Mutating an antibody Fv against a bacterial DUF1937 protein

The target is a bacterial DUF1937 domain-containing protein, or possibly one domain of it: MESITLGGVTVVMANRTYVYVAGPYMGQKRLHDFRDYEEIDRNISRAREAAAFLANSNVPYFCPHLNSAHFEVITPNVKPEYWYQMDIELLKPASAILLLGGWEDSKGTLKEIEVARELHIPVFYPEERDELVEWWKEGFF

The starting Fv, with VH and VL each numbered sequentially, is: VH: EVQLVESGGVLVKPGGSLKLSCAASGFNFGNYRMSWVRQTPEKRLEWVATIKQDGSGKYYTDDVKGRFTVSRDNARNNLFLQMSHLRSEDTGIYYCSRFNIATSQLFWGRGTTLTVSS VL: DIQMTQSPTSLSVSVGETVTITCRISENSYYRLAWYQQKEGKSPQLLVYAYGYLEDGVPSRFSGSGSGTQYSLKINSLQSEDFGNYYCQHGKRYLVTFGGGTKVEIK

Computed backbone of the complex, before any changes:
Amino acid sequence: MESITLGGVTVVMANRTYVYVAGPYMGQKRLHDFRDYEEIDRNISRAREAAAFLANSNVPYFCPHLNSAHFEVITPNVKPEYWYQMDIELLKPASAILLLGGWEDSKGTLKEIEVARELHIPVFYPEERDELVEWWKEGFF
Amino acid sequence: EVQLVESGGVLVKPGGSLKLSCAASGFNFGNYRMSWVRQTPEKRLEWVATIKQDGSGKYYTDDVKGRFTVSRDNARNNLFLQMSHLRSEDTGIYYCSRFNIATSQLFWGRGTTLTVSS
Amino acid sequence: DIQMTQSPTSLSVSVGETVTITCRISENSYYRLAWYQQKEGKSPQLLVYAYGYLEDGVPSRFSGSGSGTQYSLKINSLQSEDFGNYYCQHGKRYLVTFGGGTKVEIK
């Protein structure tokens, strides 16, 4: 942890950014060629609950589900690769990833985990969110 | 340099009591969850106890519940293990360990030897 | 309860041989698997954390691999200083579980 002195006060500079929240967005069910918007809304709600937990714990986060919730309806010509590429660029500087329930069956989330491993970004599973907050508090000392 | 130095291990009769200490240095002790791990004479490693950074949560292996109490003094960078009703199977080397929450890995102290024998 | 099975229990090998130690866990470890080396009369020392990342200062002849419920520690071209005991370890929340250990000794 680097430190600098400003006006006679020594400040320890944190090298951390935020927690990236990752989990399923699109539904797993096959309903002809139609998306299952009820499942999408449930996944967004799960992500919102996790983001709120982090915010209440004073842990900065980025949550793709909340950044672009329901945008597939209002951006019909935007290909899924656009969202994936943007999200990966926002994952790269993250200090940790917090997984949501259902992550095991999400191809997008599994790719994010692979990126996190390559970049040595700690991965916290859904049941480990209290441990993530404890770990975050350690990083300021 | 990170250091964990245990002390207090001695020969004790069955049923006896003993308090182990661990002096920590070289890191911000109060920011870390700490654990006690013991090594049996057969060289098996057994987790004993974990204590949260602020001392609010204490967790024990089933064998020692009700007999052992882990505690910490963050002002003095000390970890403690109070043991009572000691049994022969409590014999071993007791290690103070710093726990990494993100990886669940341990940094180990030097160890202190407890012998429980008639 | 988490059960961890480490194999083999012992190995008798010569300097220069390659050694593989295996650790099986009764549930998905989520990559929270560490390997430790303990030399005679010393405390355990971290070799590998998060299943496959080498601790600073550990020789590159050591490597970890695996996923899910099965992990391995490999020692390429074993050196005389590598004899000793090896342990795998998993952690879940506040709980810590160890494998039974593997003694690596000179043939």
């Amino acid at each position: 942890m680097e430190s600098i002195t400003l006006g006679g006060v020594t400040v320890v500079m944190a090298n951390r950014t935020y927690v990236y929240v990752a989990g399923p967005y699109m539904g797993q069910k096959r309903l002809h060629d139609f998306r299952d918007y009820e499942e999408i809304d449930r996944n967004i709600s799960r992500a919102r609950e996790a983001a709120a937990f982090l915010a209440n714990s004073n842990v900065p986060y980025f949550c793709p589900h909340l950044n672009s919730a329901h945008f597939e309806v209002i951006t019909p010509n935007v290909k899924p690769e656009y969202w994936y590429q943007m999200d990966i660029e926002l994952l790269k500087p993250a200090s940790a990833i917090l997984l949501l329930g259902g992550w095991e069956d999400s191809k997008g989330t599994l790719k994010e985990i692979e990126v996190a491993r390559e970049l040595h970004i700690p991965v916290f599973y859904p049941e480990e969110r209290d441990e993530l907050v404890e770990w975050w508090k350690e990083g300021f000392f | 340099e990170v250091q964990l130095v245990e002390s207090g291990g001695v020969l004790v009769k069955p049923g006896g009591s003993l308090k182990l200490s661990c002096a920590a240095s070289g890191f911000n002790f109060g920011n870390y969850r700490m654990s006690w791990v013991r090594q049996t004479p057969e060289k098996r490693l057994e987790w004993v106890a974990t204590i949260k950074q602020d001392g609010s949560g204490k967790y024990y292996t089933d064998d020692v519940k009700g007999r052992f109490t882990v505690s910490r003094d963050n002002a003095r960078n000390n970890l403690f293990l109070q043991m009572s009703h000691l049994r022969s199977e409590d014999t071993g080397i007791y290690y103070c360990s710093r726990f990494n929450i993100a990886t669940s890995q341990l940094f180990w102290g030097r160890g202190t030897t407890l012998t429980v024998s008639s | 309860d988490i059960q961890m099975t480490q194999s083999p229990t012992s190995l008798s090998v010569s300097v220069g041989e390659t050694v593989t130690i295996t650790c099986r866990i009764s549930e998905n470890s989520y990559y929270r698997l560490a390997w430790y080396q303990q030399k005679e009369g010393k405390s355990p020392q971290l070799l590998v954390y998060a299943y496959g990342y080498l601790e600073d200062g550990v020789p590159s002849r050591f490597s970890g691999s695996g996923s899910g419920t099965q992990y391995s520690l490999k020692i390429n071209s074993l050196q005389s200083e590598d004899f000793g005991n090896y342990y795998c370890q998993h952690g879940k929340r506040y709980l810590v579980t160890f494998g039974g250990g593997t003694k690596v000794e000179i043939k």

Every structure and outcome here comes from a computer prediction, and none from an assay.

The first mutant is VH Y32->F/R33->N, in CDR-H1. In the starting design, our baseline, Y32 rests against target E138 and R33 forms a salt bridge with target E134. The mutant scores below the baseline. It has no reliable pose, so its contacts cannot be read. Losing a positive charge beside a glutamate is a plausible cause, but the loss of the tyrosine hydroxyl may also contribute.

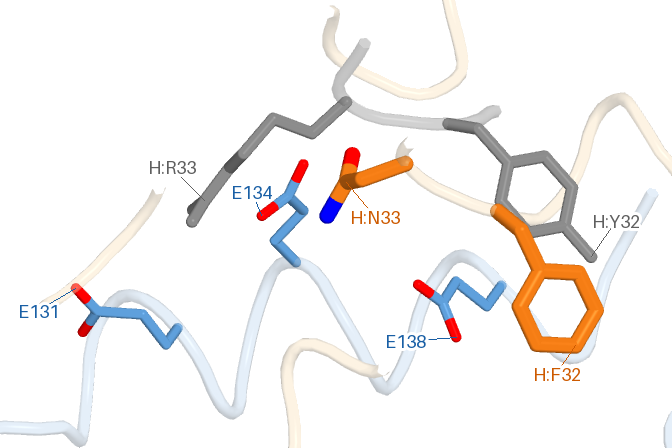
VH Y32->F/R33->N near target E131, E134 and E138, with old side chains in gray, new ones in orange and target residues in blue. Dashes in these pictures mark polar contacts in a single prediction; only those that persist from model to model count as bonds in the text.

VH K52->R alters a CDR-H2 lysine that also forms a salt bridge with target E134. Predicted affinity falls, and again the complex cannot be placed with confidence. Since arginine keeps the charge, its larger, flat guanidinium group may simply fit less well here.

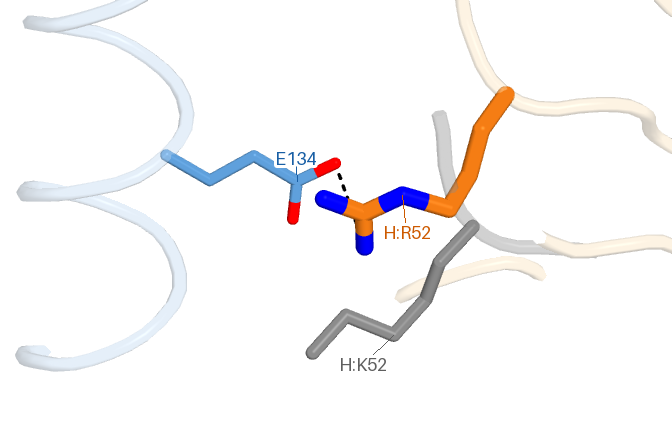
VH K52->R near target E134.

Next door, VH Q53->S shortens a side chain that hydrogen bonds to target E138. This mutant is predicted to bind better and becomes the baseline. S53 lies against target E134 and hydrogen bonds to it, including through backbone. VH K52 now touches E134 without a salt bridge, and VL Y31 loses a hydrogen bond to target R117. The small serine probably lets the loop settle closer to the helix carrying E134.

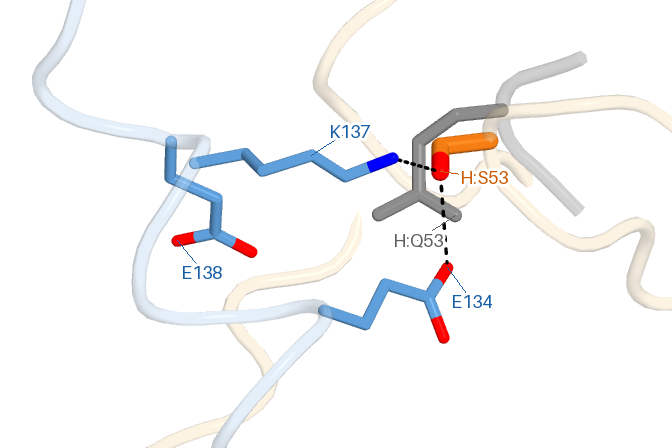
VH Q53->S with target E134, K137 and E138.

VL Y31->F removes the hydroxyl from a CDR-L1 ring that leans on target R117. The prediction is essentially unchanged, and the baseline stays. Phenylalanine makes the same contact, which suggests that the hydroxyl adds little in this background.

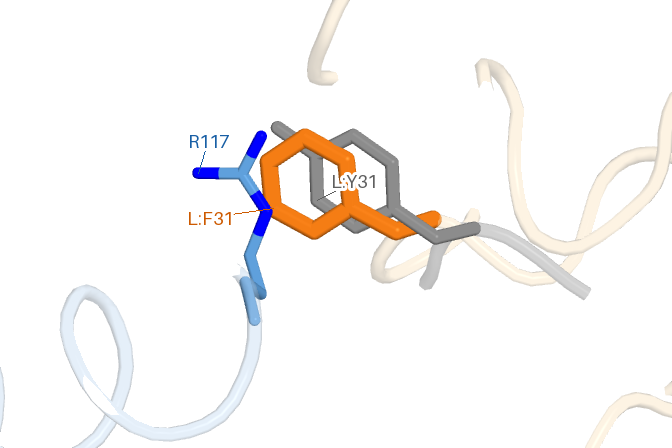
VL Y31->F beside target R117.

VH S53->N puts an amide in place of the serine that hydrogen bonds to target E134. The predicted effect is strongly negative, and no dependable pose emerges. Size alone is a poor explanation, because the longer glutamine is accommodated in the starting design. Asparagine may hold its amide at an awkward distance, with less freedom to turn away.

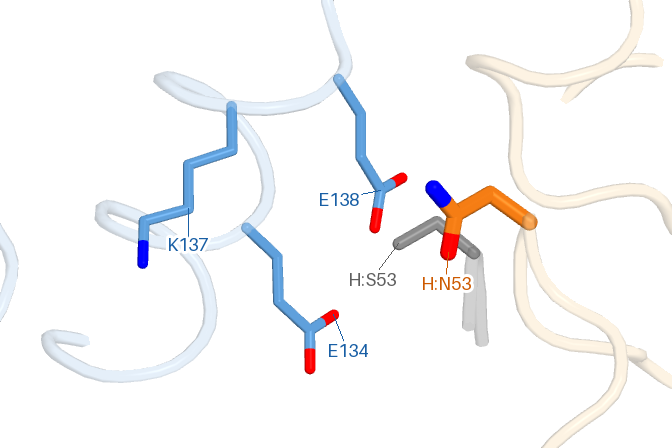
VH S53->N near target E134, K137 and E138.

VH S53->Q/VL Y53->L gives up the same serine, along with a CDR-L2 tyrosine that hydrogen bonds to the backbone of target R117 and lies against target H120. The pair scores about level with the baseline and is not kept. The pose shifts: Q53 hydrogen bonds to E134, L53 touches R117 and H120, and VL S29 and Y31 gain hydrogen bonds to target Y125 and I121, respectively. These gains may offset the losses, so we cannot assume that either mutation is neutral alone.

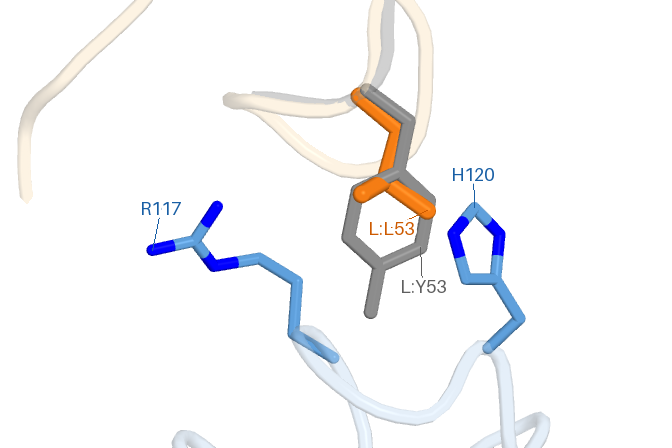
VL Y53->L with target R117 and H120, the old binder overlaid on the new pose.

In VH N28->I/Y32->E, the original CDR-H1 residues contact target F141 and E138, respectively. The mutant comes out behind in the prediction. In a shifted pose, I28 finds no lasting partner, E32 lies against target F140, and VH S53 loses its hydrogen bonds to target E134. A new carboxylate near E138 could be repelled, although its effect cannot be separated from that of I28.

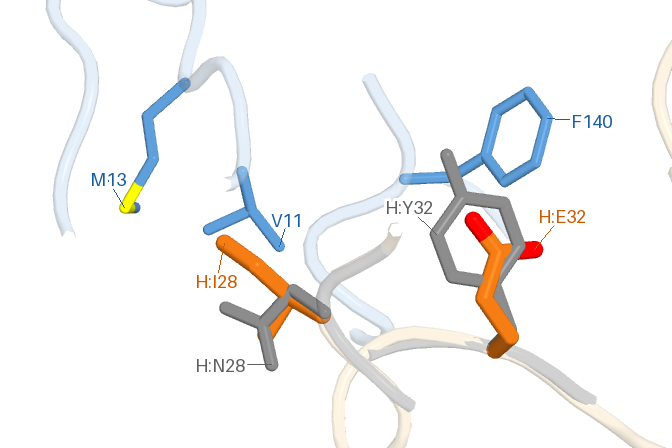
VH N28->I/Y32->E with target V11, M13 and F140, the old binder overlaid on the new pose.

VL G52->D adds a side chain at a CDR-L2 position that has no stable contact with the target. Predicted affinity rises, and D52 is carried forward with VH S53. The aspartate forms a salt bridge with target R117, which apparently outweighs one lost hydrogen bond between VH S53 and target E134. Notice that an acid here meets a positive partner, whereas VH 32 faces a glutamate.

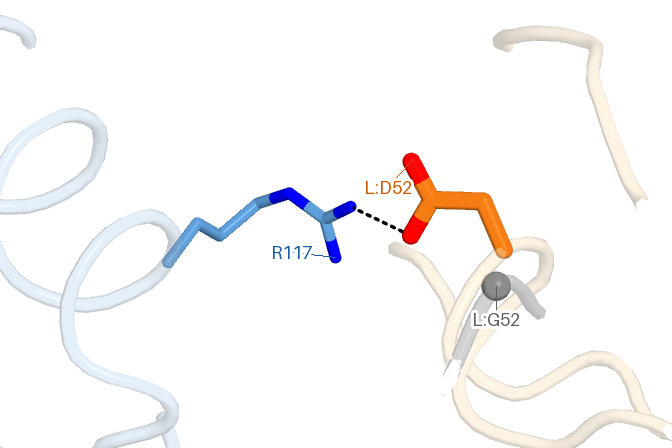
VL G52->D beside target R117.

VH R33->Y/VL Y31->N replaces the arginine paired with target E134 and the ring resting on target R117. The mutant scores far below the baseline, and its pose is too uncertain to interpret. As in the first mutant, VH 33 loses its charge, which makes it a suspect. Both cases include a second mutation, however, so neither isolates the cause.

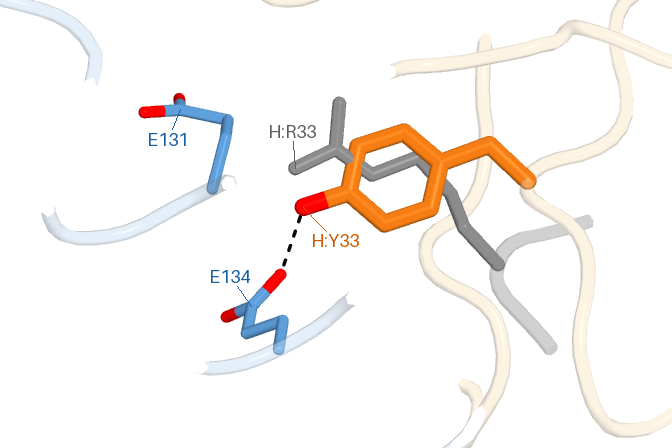
VH R33->Y near target E131 and E134.

VH F99->Y adds a hydroxyl to a CDR-H3 ring that only grazes target E138. There is no appreciable change in the prediction, so F99 stays. The tyrosine makes no consistent contact with the target, and its hydroxyl presumably has nothing useful to reach.

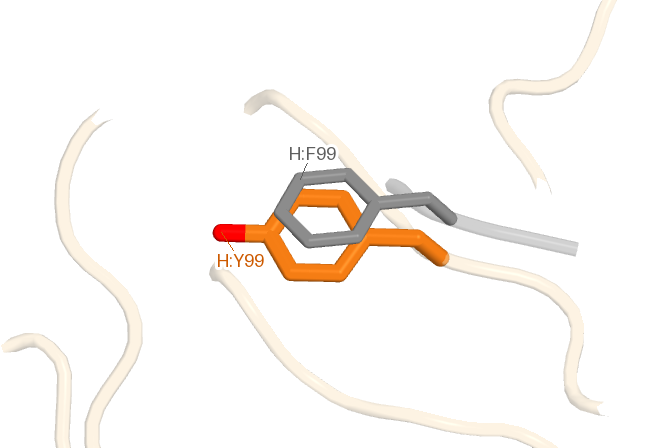
VH F99->Y, with no target residue close enough to be drawn.

VH R33->K exchanges the arginine that pairs with target E134 for another basic residue. Predicted affinity holds roughly steady, and the baseline keeps R33. K33 forms its salt bridge with target E138 instead. VH Y32 and R98 gain contacts with target F140, while VL D52 loses its salt bridge to target R117. Taken with the asparagine and tyrosine mutants, this suggests that VH 33 needs a positive charge, with some freedom in which glutamate it meets.

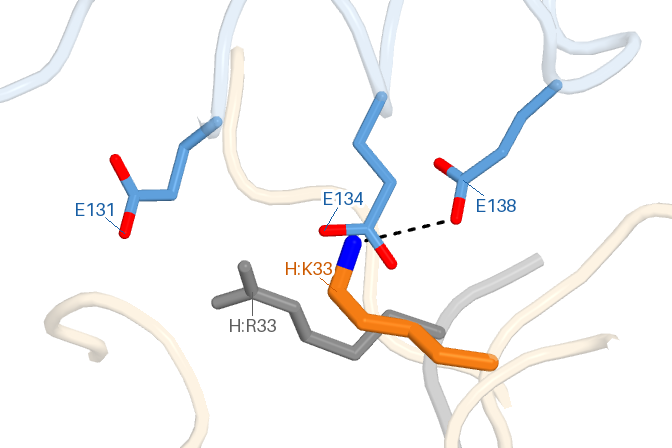
VH R33->K with target E131, E134 and E138.

VL Y53->L/R93->G removes the tyrosine that contacts target R117 and H120, together with a CDR-L3 arginine that forms a salt bridge with target E131. The mutant is predicted to bind much worse. L53 no longer holds on to the target, and G93 offers only a backbone hydrogen bond to target E128. Because L53 was tolerated in an earlier pair, the lost salt bridge is the likelier cause, though neither mutation is tested alone.

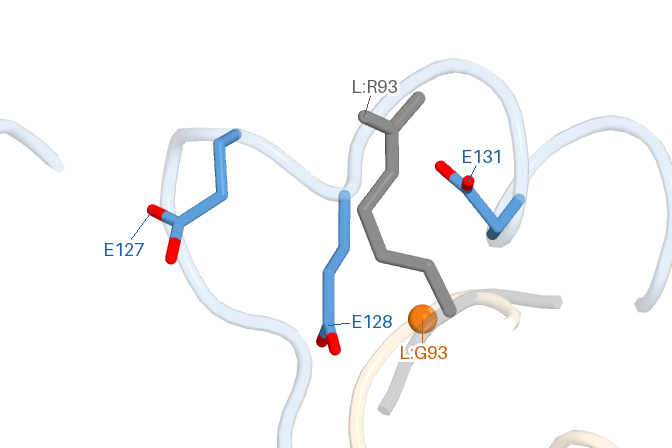
VL R93->G with target E127, E128 and E131.

VH I101->N puts a polar group in CDR-H3, where isoleucine nestles against target E131, E134 and W135. The predicted effect is negative. N101 hydrogen bonds to E131 but loses the other two contacts, and the salt bridge of VH R33 moves from E134 to target E138. A hydrogen bond seems a poor trade for nonpolar packing against the tryptophan and the carbon portions of the glutamates.

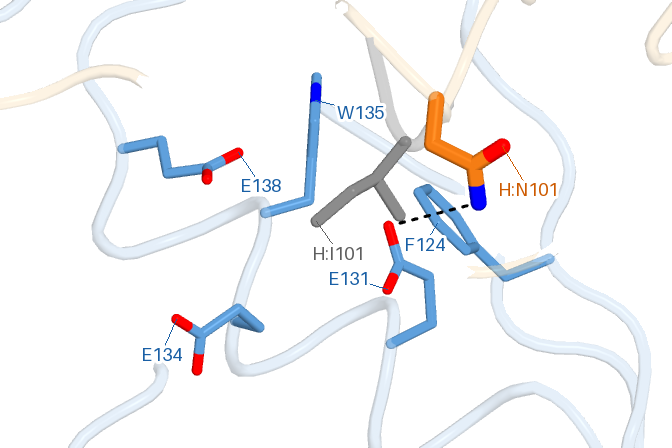
VH I101->N with target F124, E131, E134, W135 and E138.

VL Y31->D/Y51->I replaces two tyrosines that both lie against target R117. The pair comes out ahead in the prediction and becomes the baseline. D31 keeps the contact and adds a salt bridge, while I51 only brushes the arginine. With VL D52 already present, R117 now has two acidic partners. That is an appealing explanation, but removing the bulky ring at VL 51 may help too, so the credit belongs to the pair.

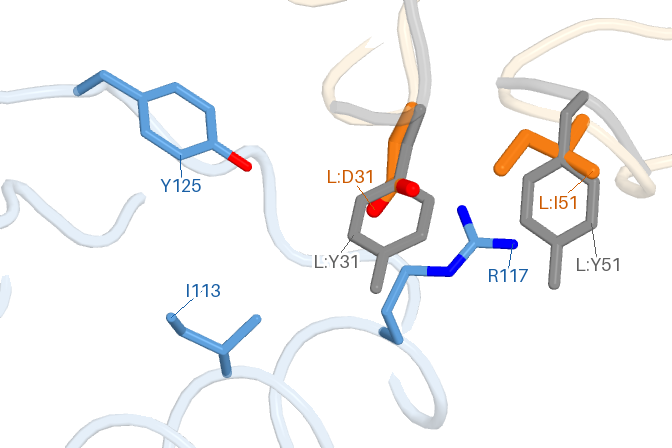
VL Y31->D/Y51->I with target I113, R117 and Y125.

VH I101->H/VL Y30->F changes the isoleucine set against target E131, E134 and W135, and a CDR-L1 tyrosine that contacts target W103 and Y125. Predicted affinity falls sharply, and the baseline stands. H101 retains E131 and W135 but loses E134, while F30 keeps Y125 and trades W103 for target E128. VH K52 and S53 also lose contacts with E134. As with asparagine, a polar replacement for I101 may disturb packing along this helix, though F30 could share the blame.

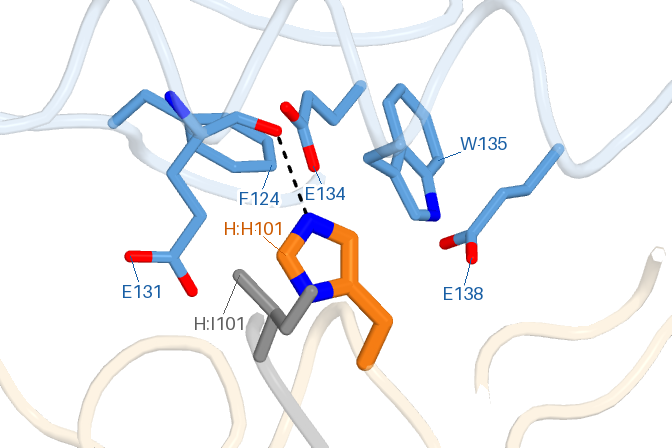
VH I101->H with target F124, E131, E134, W135 and E138.

The best design overall carries VH Q53->S and VL Y31->D/Y51->I/G52->D. It is predicted to bind far better than the starting Fv, with moderate confidence in the modelled interface.

Its sequence is: VH: EVQLVESGGVLVKPGGSLKLSCAASGFNFGNYRMSWVRQTPEKRLEWVATIKSDGSGKYYTDDVKGRFTVSRDNARNNLFLQMSHLRSEDTGIYYCSRFNIATSQLFWGRGTTLTVSS VL: DIQMTQSPTSLSVSVGETVTITCRISENSYDRLAWYQQKEGKSPQLLVYAIDYLEDGVPSRFSGSGSGTQYSLKINSLQSEDFGNYYCQHGKRYLVTFGGGTKVEIK

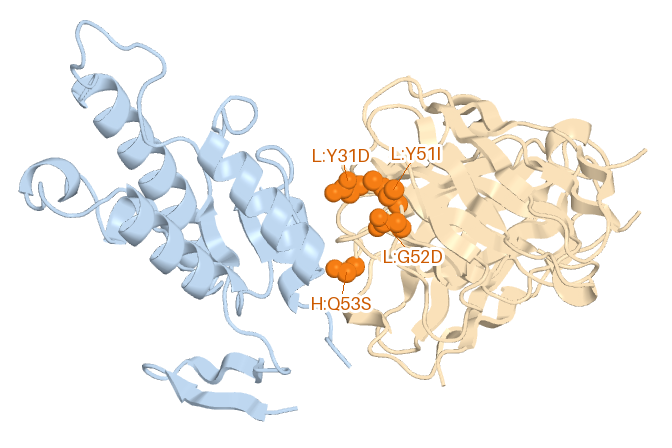
The whole final complex, with the target in pale blue, the binder in pale orange and side chains that differ from the start as orange spheres.

For this target, the predictions favor a nonpolar center with complementary charges on either side. At the center, VH I101 lies against target E131, E134 and W135, and VH A102 against target P122, F124 and W135. The target's glutamates call for basic residues: arginine or lysine at VH 33 for E134 or E138, VL R93 for E131, and VL R32 for E128. Beside E134, lysine is preferred to arginine at VH 52, and serine does best among the residues tried at VH 53. Target R117 favors acids, namely VL D52 and, together with I51, VL D31. VL Y30 and Y53 supply aromatic contacts with target W103 and Y125, and with R117 and H120, respectively. The A102, R32, Y30 and Y53 roles rest mainly on the modelled contacts.

The predictions argue against asparagine at VH 53 or VH 101 and arginine at VH 52. Less firmly, because the evidence comes from paired mutations, they also disfavor histidine at VH 101, an acid at VH 32, and removing the positive charge at VH 33 or VL 93.